The target is DNA protecting protein DprA from Bacilli.

Target sequence: MTNPANEQLLKLHYILPLSWEKVRNLMKITDDFDEILHISPKFLASQLNIREEKAAQLIKHYKELIQRSMAIYYDQHNITPIPYTDPLYPERLKQLYDAPAVVYAKGDVQLLNRPKMMAVIGSRAATSYSENVLKSILPPLIREQYIIVSGLAKGADRLAHEATIRYGGKTIGVLGHGLFHSYPPQNKELNAYMASEHLLITEYPPYVGVQKWHFPARNRIISGLCEALVVTEAALKSGTLITTELALEQGKDVFAVPGNIFSEQSRGTNKLIKEGAIPVWDGFQILEEIQLFSNSR

Starting minibinder sequence: RRERFARYLAQGREFYALFLENGKRGFDENLEAFLARIPDPVEREPIRRLFERARSGNELFFRSALVKVEQVARQ

Predicted starting complex, target first:
């Protein structure tokens, strides 16, 4: 069957960032996505399992894109659209039930071909403890060619990106918005640097702004890209702990840094350890644990 | 190789069902019964370590170990 990695898929995803599962369902009824202009919104909605009003909007805006080249559009903005079937699309991400049909990238896209990826996340209120622990955690991982993946949030995410850069590693930022936006404002310079010298990726078309519900959805991509997750600091009621649940549902190892029992930012990581997360405080410990199924040396 | 792991996964789900019913009671006996059905002793050790890491964890960590074995078997 013909791979629709071309203009039609990019037009669809530009309008409505569908999962690959939904795109595959559309492919079962047509090889030519222009045909959606000739079917009812009700029928399209049933085939994509989306609301009728979304299907109607998709048809309407698709018609407006018929004469446009999406390849030229993205090239003009220095954005690389990566469809599910493209060789650059990360194989590990395909394991998600709701894997995005297209991922948008800016920067060194060849980082997506590298097999070793480790998520490093934590509290938005991360302290100097996270910074100090990263001195012990990151260098062994970087030496083993691990790419450090995080979400460019303030606090632990920012510290993980900055420390990775400081120690000569490579890092990927996964965004909860399109590439025309930069958030939070404190990370504007870091975002620009990573878009140039590292990699930013997102499932959202470039124009899509910041919405609070985008960040939980983004977190599945952070864990989905990676073989494991490291949590440096977290409070008890933290979105970071929700990301660990996603990682566990995906079969990923979860490492947590233990901390002072009186520190608010260590109560979540200490709870994770009590529940089964692997306690770590240097990168050699992480390497030892992840080699459990990898006997290749 | 992949068919061997598919067989292991069916037995691992049985082990998981016993964990849900009994908690950690009889964990070692149930784990060894599961592992005994894996013909090659070399393949047993990575699987043993994975579930022993999950021993102290809650249900989600145990289920995560099963998902990981399933993913490896599909590759």
């Amino acid at each position: 069957m013909t791979n629709p990695a071309n203009e039609q898929l990019l037009k669809l995803h530009y309008i409505l960032p569908l999962s690959w599962e939904k795109v595959r369902n559309l492919m079962k009824i047509t090889d030519d996505f222009d045909e959606i202009l000739h079917i009812s919104p009700k029928f399209l909605a049933s085939q994509l399992n989306i609301r009728e009003e979304k299907a109607a909007q998709l048809i309407k805006h698709y018609k407006e894109l018929i004469q446009r080249s999406m390849a030229i559009y993205y090239d003009q903005h220095n954005i690389t659209p990566i469809p599910y079937t493209d060789p650059l699309y990360p194989e590990r991400l395909k394991q998600l039930y709701d894997a995005p049909a297209v991922v948008y990238a800016k920067g060194d896209v060849q980082l997506l071909n590298r097999p070793k990826m480790m998520a490093v996340i934590g509290s938005r209120a991360a302290t100097s403890y996270s910074e100090n622990v990263l001195k012990s955690i990151l260098p062994p991982l970087i030496r083993e060619q691990y790419i450090i993946v995080s979400g460019l949030a303030k606090g632990a995410d920012r510290l993980a990106h900055e420390a990775t850069i400081r120690y000569g590693g490579k890092t990927i930022g996964v965004l909860g918005h399109g590439l025309f936006h930069s958030y939070p404002p404190q990370n504007k310079e870091l975002n620009a640097y990573m878009a140039s010298e590292h990699l930013l990726i997102t499932e959202y078309p470039p124009y899509v702004g910041v919405q609070k519900w985008h960040f939980p959805a983004r977190n599945r991509i952070i864990s989905g890209l990676c073989e494991a997750l490291v949590v440096t600091e977290a409070a008890l009621k933290s979105g970071t702990l929700i990301t660990t649940e996603l990682a566990l549902e995906q079969g990923k190892d979860v490492f947590a840094v233990p901390g002072n029992i009186f520190s608010e930012q260590s109560r979540g990581t200490n709870k994770l350890i009590k529940e089964g997360a692997i306690p770590v405080w240097d990168g050699f410990q992480i390497l030892e644990e992840i080699q459990l199924f990898s006997n290749s040396r | 190789r992949r068919e061997r792991f598919a067989r292991y996964l069916a037995q691992g789900r049985e082990f998981y069902a016993l964990f849900l019913e009994n908690g950690k009671r009889g964990f070692d006996e149930n784990l060894e019964a599961f592992l005994a059905r894996i013909p090659d002793p070399v393949e047993r050790e990575p699987i043993r370590r994975l579930f022993e890491r999950a021993r102290s964890g809650n249900e989600l960590f145990f289920r995560s170990a099963l998902v990981k074995v399933e993913q490896v078997a599909r590759q």

All structures and binding outcomes here are computed predictions, with no experimental support.

## Trial 1: R63E, V67A

Both replacements lie in binder helix 4, where R63 grazes target E249 and V67 rests against target G251. In their presence, predicted binding is greatly diminished, and no reliable complex emerges. Alanine may be too short to cover G251, and glutamate may repel E249, but the two effects cannot be separated.

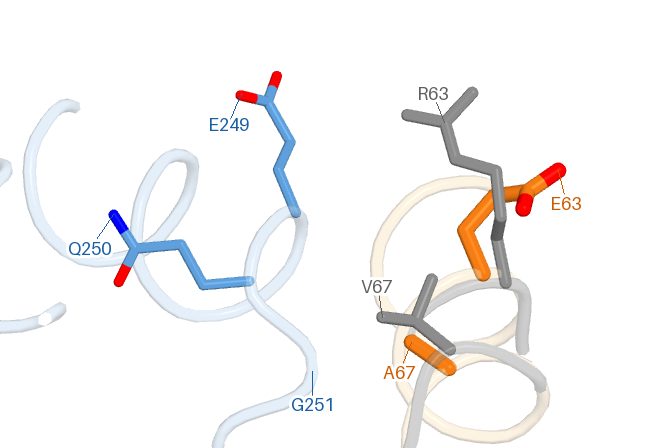
V67A and R63E near target E249, Q250 and G251, with old side chains gray, new ones orange and target residues blue. Dashes in these pictures mark polar contacts in a single prediction; the discussion ignores those that don't recur across predictions.

## Trial 2: F61N, S64N, K68E

In helix 4 of the parent, still the starting design, F61 contacts target L248, E275, G276 and A277. Binder S64 touches target L248 and hydrogen-bonds to its backbone, while K68 forms a salt bridge with target D253 and lies against F293. In the variant, the modelled interaction is severely weakened. The binder cannot be placed with confidence, plausibly because it loses a hydrophobic anchor and presents a negative charge to D253.

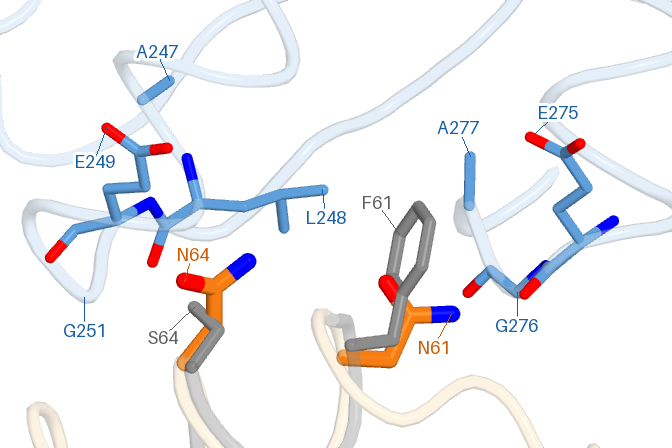
F61N and S64N, overlaid on the parent's pose, with target L248, G251 and E275 to A277.

## Trial 3: N58F

Binder loop residue N58 shares a backbone-to-backbone hydrogen bond with target E275. N58F is predicted to weaken binding and leaves the binding mode uncertain. A backbone bond does not require asparagine, so the cause may be indirect, such as a change in loop shape.

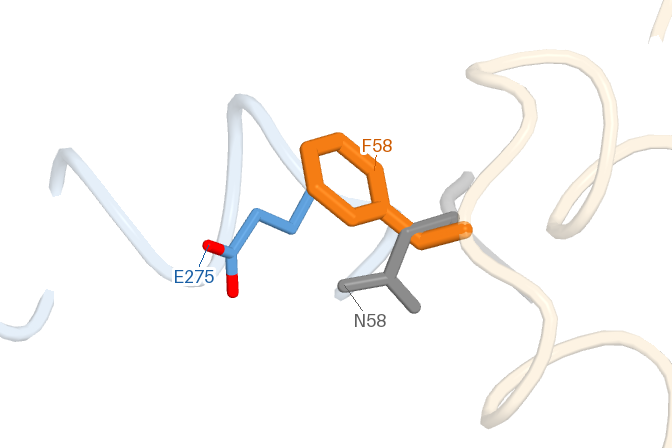
N58F beside target E275.

## Trial 4: L60V, F61E

In binder helix 4, L60 contacts target E245 and L248, next to the patch covered by F61. Of the parent and the variant, the parent is by far the better predicted binder. The variant has no dependable pose. Glutamate probably suits the patch poorly, putting a charge against nonpolar L248 and near acidic E275, though the shorter valine may contribute.

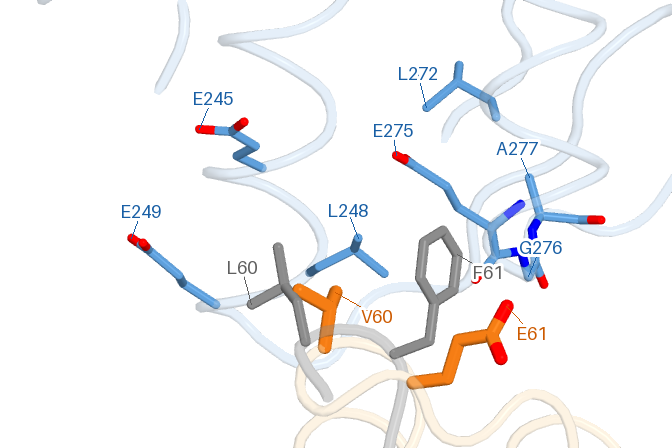
F61E and L60V, overlaid on the parent's pose, with target E245, L248 and E275 to A277.

## Trial 5: L60F, S64Y, Q71L

Binder L60 and S64 both touch target L248, and Q71, farther along helix 4, hydrogen-bonds to the backbone of target Q250. With these replacements, predicted binding is diminished, and the new contacts cannot be assigned. The two rings may crowd the helix against the target, and a leucine side chain cannot supply glutamine's hydrogen bond.

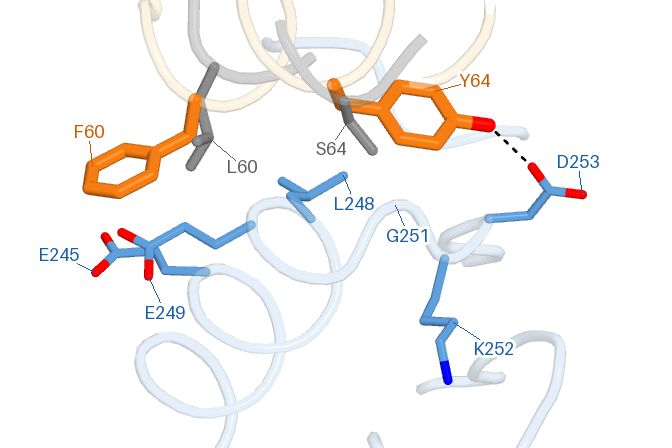
S64Y and L60F with target E245, L248, E249 and G251 to D253.

## Trial 6: R49W, R53F, S64Q

In binder helix 3, R49 lies against target L292, while R53 forms salt bridges with target D253 and E289 and touches I278. Binder S64 bonds to the target L248 backbone. In the variant, the computed interaction is much weaker, with no trustworthy arrangement of the chains. Removing positive charges from beside an acidic surface is a likely cause, although glutamine may also be too long for position 64.

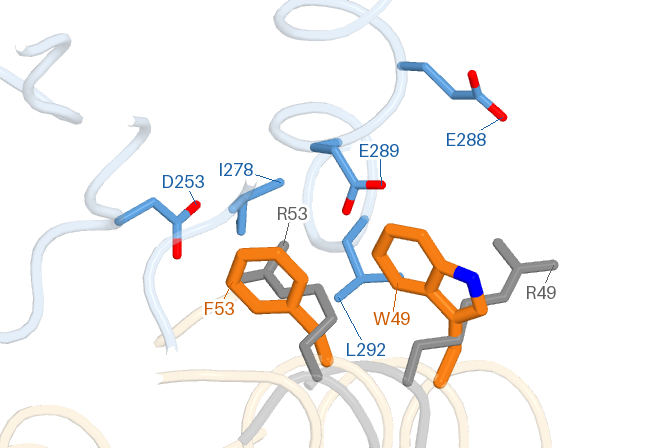
R53F and R49W, overlaid on the parent's pose, with target D253, I278, E289 and L292.

## Trial 7: L60I, F61I

Isoleucine replaces binder L60 and F61, which meet at target L248 and reach E245 and E275 to A277, respectively. The pair is predicted to strengthen binding, and this variant becomes the parent.

I60 retains the leucine's partners, whereas I61 reaches only L248 and G276. Binder N58 loses its bond to target E275, but S56 now touches that residue and hydrogen-bonds to its backbone. Binder V72 gains contact with target F293. Keeping both positions hydrophobic probably preserves the docking, and the gain may come from these surrounding adjustments.

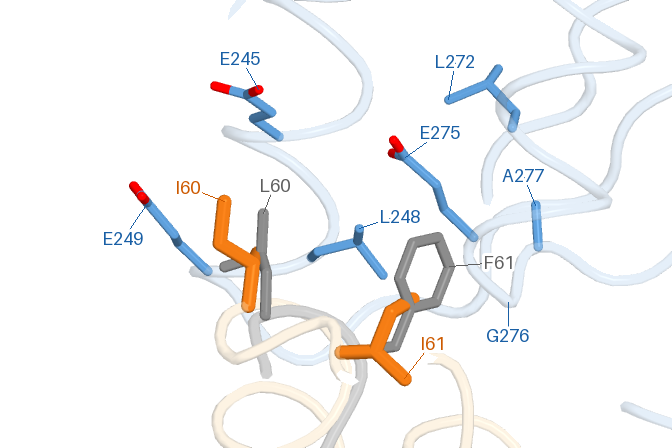
F61I and L60I with target E245, L248 and E275 to A277.

## Trial 8: L50N, R53L, R63Q

In the new parent, L50 of helix 3 contacts target F293, and R53 pairs with target E289 while touching G276 and I278. Binder R63 only brushes target E249. Between parent and variant, the prediction strongly favors the parent. The variant cannot be docked reliably, perhaps because helix 3 now offers a polar residue to an aromatic ring and a nonpolar one to an acid.

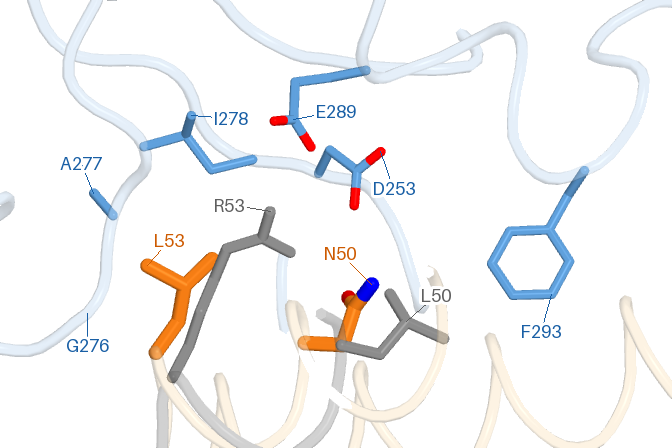
R53L and L50N, overlaid on the parent's pose, with target D253, I278, E289 and F293.

## Trial 9: P46Y, S64F, V72G

Binder P46, in helix 3, rests on target L292 and F293. In helix 4, V72 also touches F293, and S64 bonds to the target L248 backbone. In the presence of these replacements, predicted binding falls sharply, and no credible complex results. Every larger residue tried at position 64 accompanies a loss, suggesting limited room, but none is tested alone. Glycine may also destabilize helix 4.

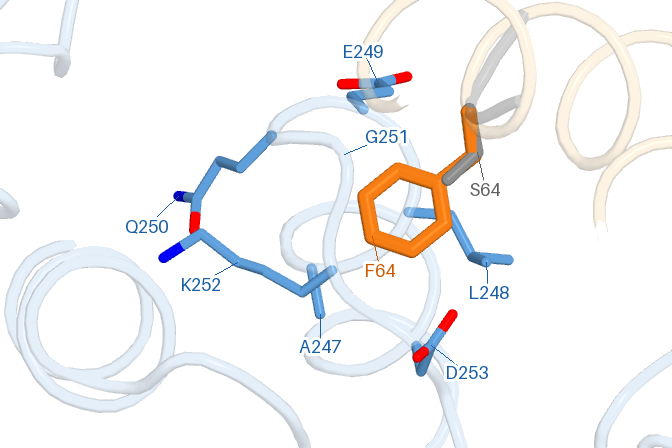
S64F, overlaid on the parent's pose, with target A247 to D253.

## Trial 10: I61F

This replacement restores phenylalanine at binder position 61, where isoleucine touches target L248 and G276. In the I61F variant, the modelled interaction is greatly strengthened, and the replacement is carried forward.

The ring regains E275 and A277, and probably covers this patch more fully than isoleucine can. The new parent differs from the start only by L60I, which points to that replacement as the useful part of trial 7.

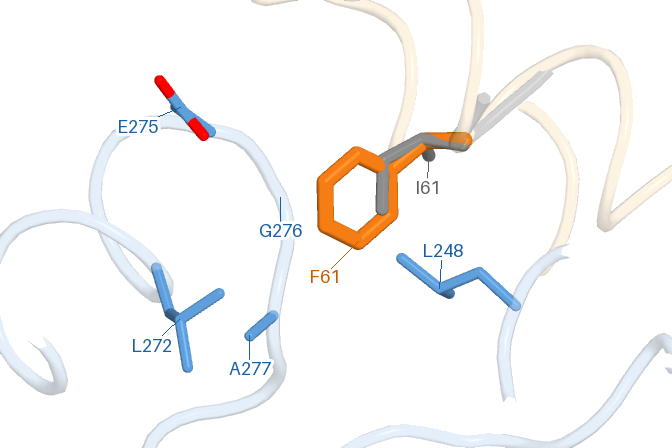
I61F with target L248, L272 and E275 to A277.

## Trial 11: F5N, R49K, N58A

Binder F5, in helix 1, makes marginal contact with target F293, as N58 does with target E275. Binder R49 forms a salt bridge with target E289 and touches L292. Together, the replacements are predicted to weaken binding substantially.

K49 keeps both arginine contacts, A58 touches E275 and bonds to it through the backbone, and N5 has no stable partner. Elsewhere, binder R1, R53 and S56 lose their polar links to target S296, D253 and E275, respectively. These indirect losses may explain the decline, but they cannot be traced to one replacement.

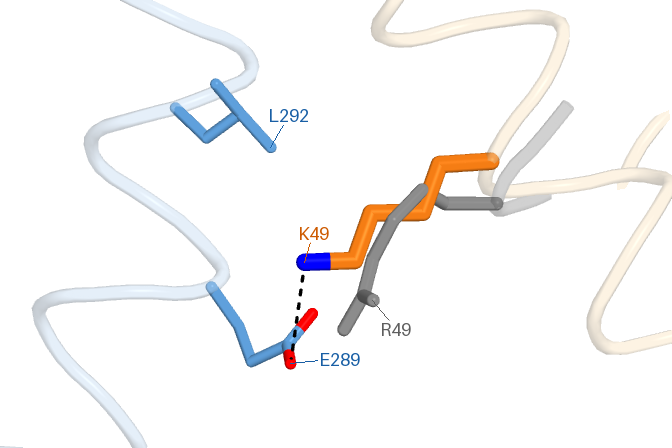
R49K with target E289 and L292.

## Trial 12: R1H, E43A, F61W

At the binder's N terminus, R1 hydrogen-bonds to target S296, which E43 of helix 3 only skims. Binder F61 covers target L248 and E275 to A277. Of the two designs, the parent is expected to bind far better.

W61 keeps the phenylalanine's partners, reaches target V254 and hydrogen-bonds to E275. Binder G57 gains a backbone bond to E275, and K68 settles against target D253. However, H1 makes no lasting contact, binder S56 releases E275, and R53 loses its bridge to D253. The larger ring may displace neighboring interactions, although the other replacements could also be responsible.

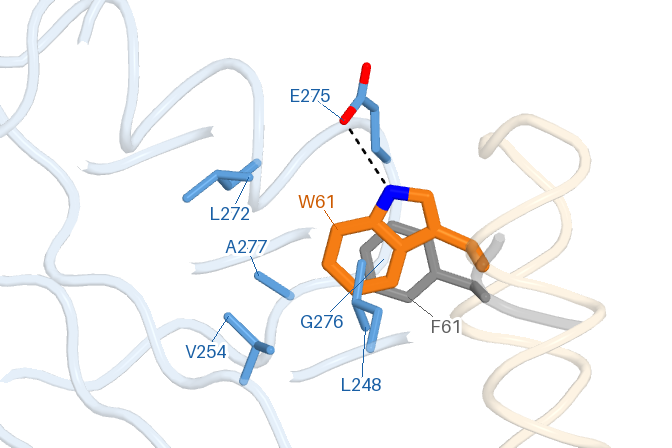
F61W with target L248, V254, L272 and E275 to A277.

## Trial 13: F5R, P46W

Binder F5 lies at the fringe of target F293, and P46 sits against both L292 and F293. With F5R and P46W present, predicted binding is diminished.

R5 hydrogen-bonds to the backbone of target S296 and touches R297, while binder R1 loses its bond to S296. W46 keeps F293 but exchanges L292 for S296. Contacts with the target's terminal loop may be a poor substitute for hydrophobic packing against its helix.

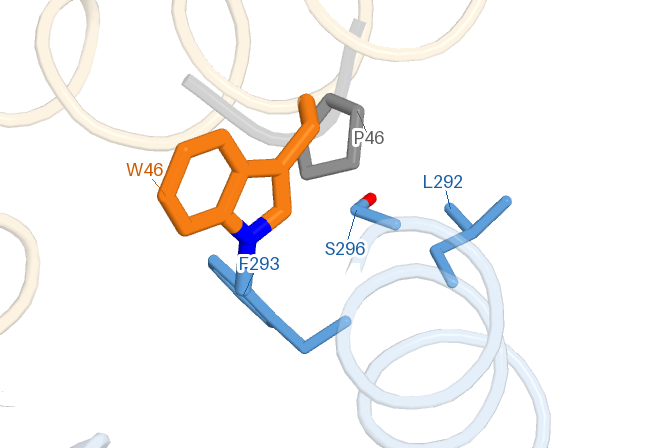
P46W with target L292, F293 and S296.

## Trial 14: F5Y, Q11L, I60L

In binder helix 1, F5 grazes target F293, and Q11 has no persistent target contact. Binder I60 touches target E245, L248 and E249. In the variant, the computed interaction is strengthened, and all three replacements are kept.

Y5 remains peripheral, L11 has no stable target partner, and L60 retains only E245 and L248. These contacts do not explain the gain.

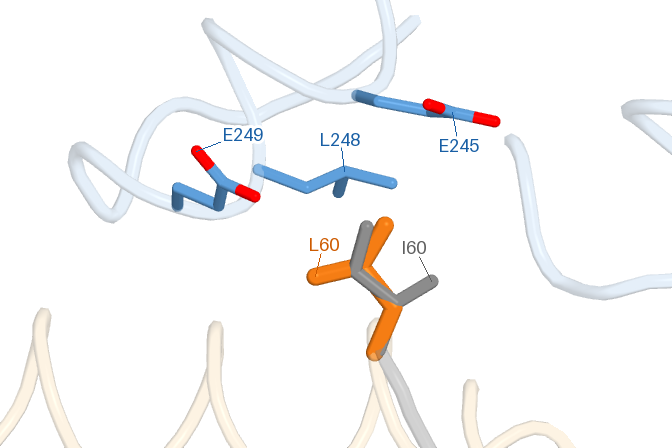
I60L with target E245, L248 and E249.

## Resulting design and target preferences

The best design overall is the trial 14 variant: RRERYARYLALGREFYALFLENGKRGFDENLEAFLARIPDPVEREPIRRLFERARSGNELFFRSALVKVEQVARQ

It has a confidently modelled interface and is predicted to bind far better than the start. Because positions 60 and 61 have reverted, it differs only by F5Y and Q11L, which may act indirectly through the binder's own fold.

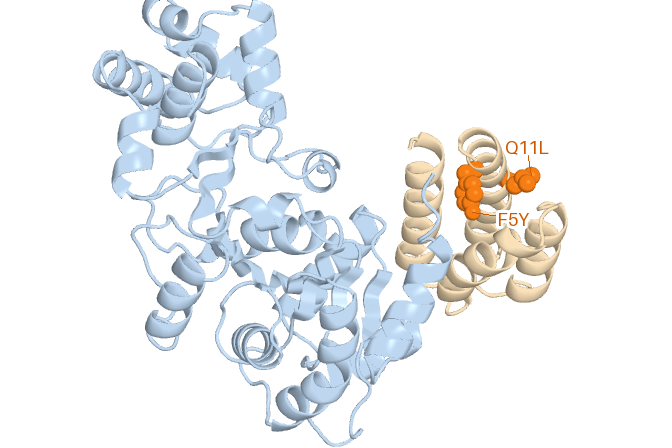
The whole final complex, with the target pale blue, the binder pale orange and side chains that differ from the start as orange spheres.

The predictions favor a binder that combines hydrophobic packing with positive charge across helices 3 and 4. In helix 4, the best-supported preference is phenylalanine at 61, covering target L248 and E275 to A277, with leucine or isoleucine at 60. Small S64 and polar Q71 bond to the target backbone, as does S56 in the preceding loop, and V67 covers target G251. In helix 3, nonpolar P46 and L50 meet the target's L292 and F293 patch. Basic R49, R53 and K68 pair with the target's acidic D253 and E289.

The predictions disfavor phenylalanine at binder position 58. On the less direct evidence of combined replacements, they also disfavor polar or acidic residues at 61, larger residues at 64, bulky aromatics at 46 and removal of the positive charges that face the target's acids.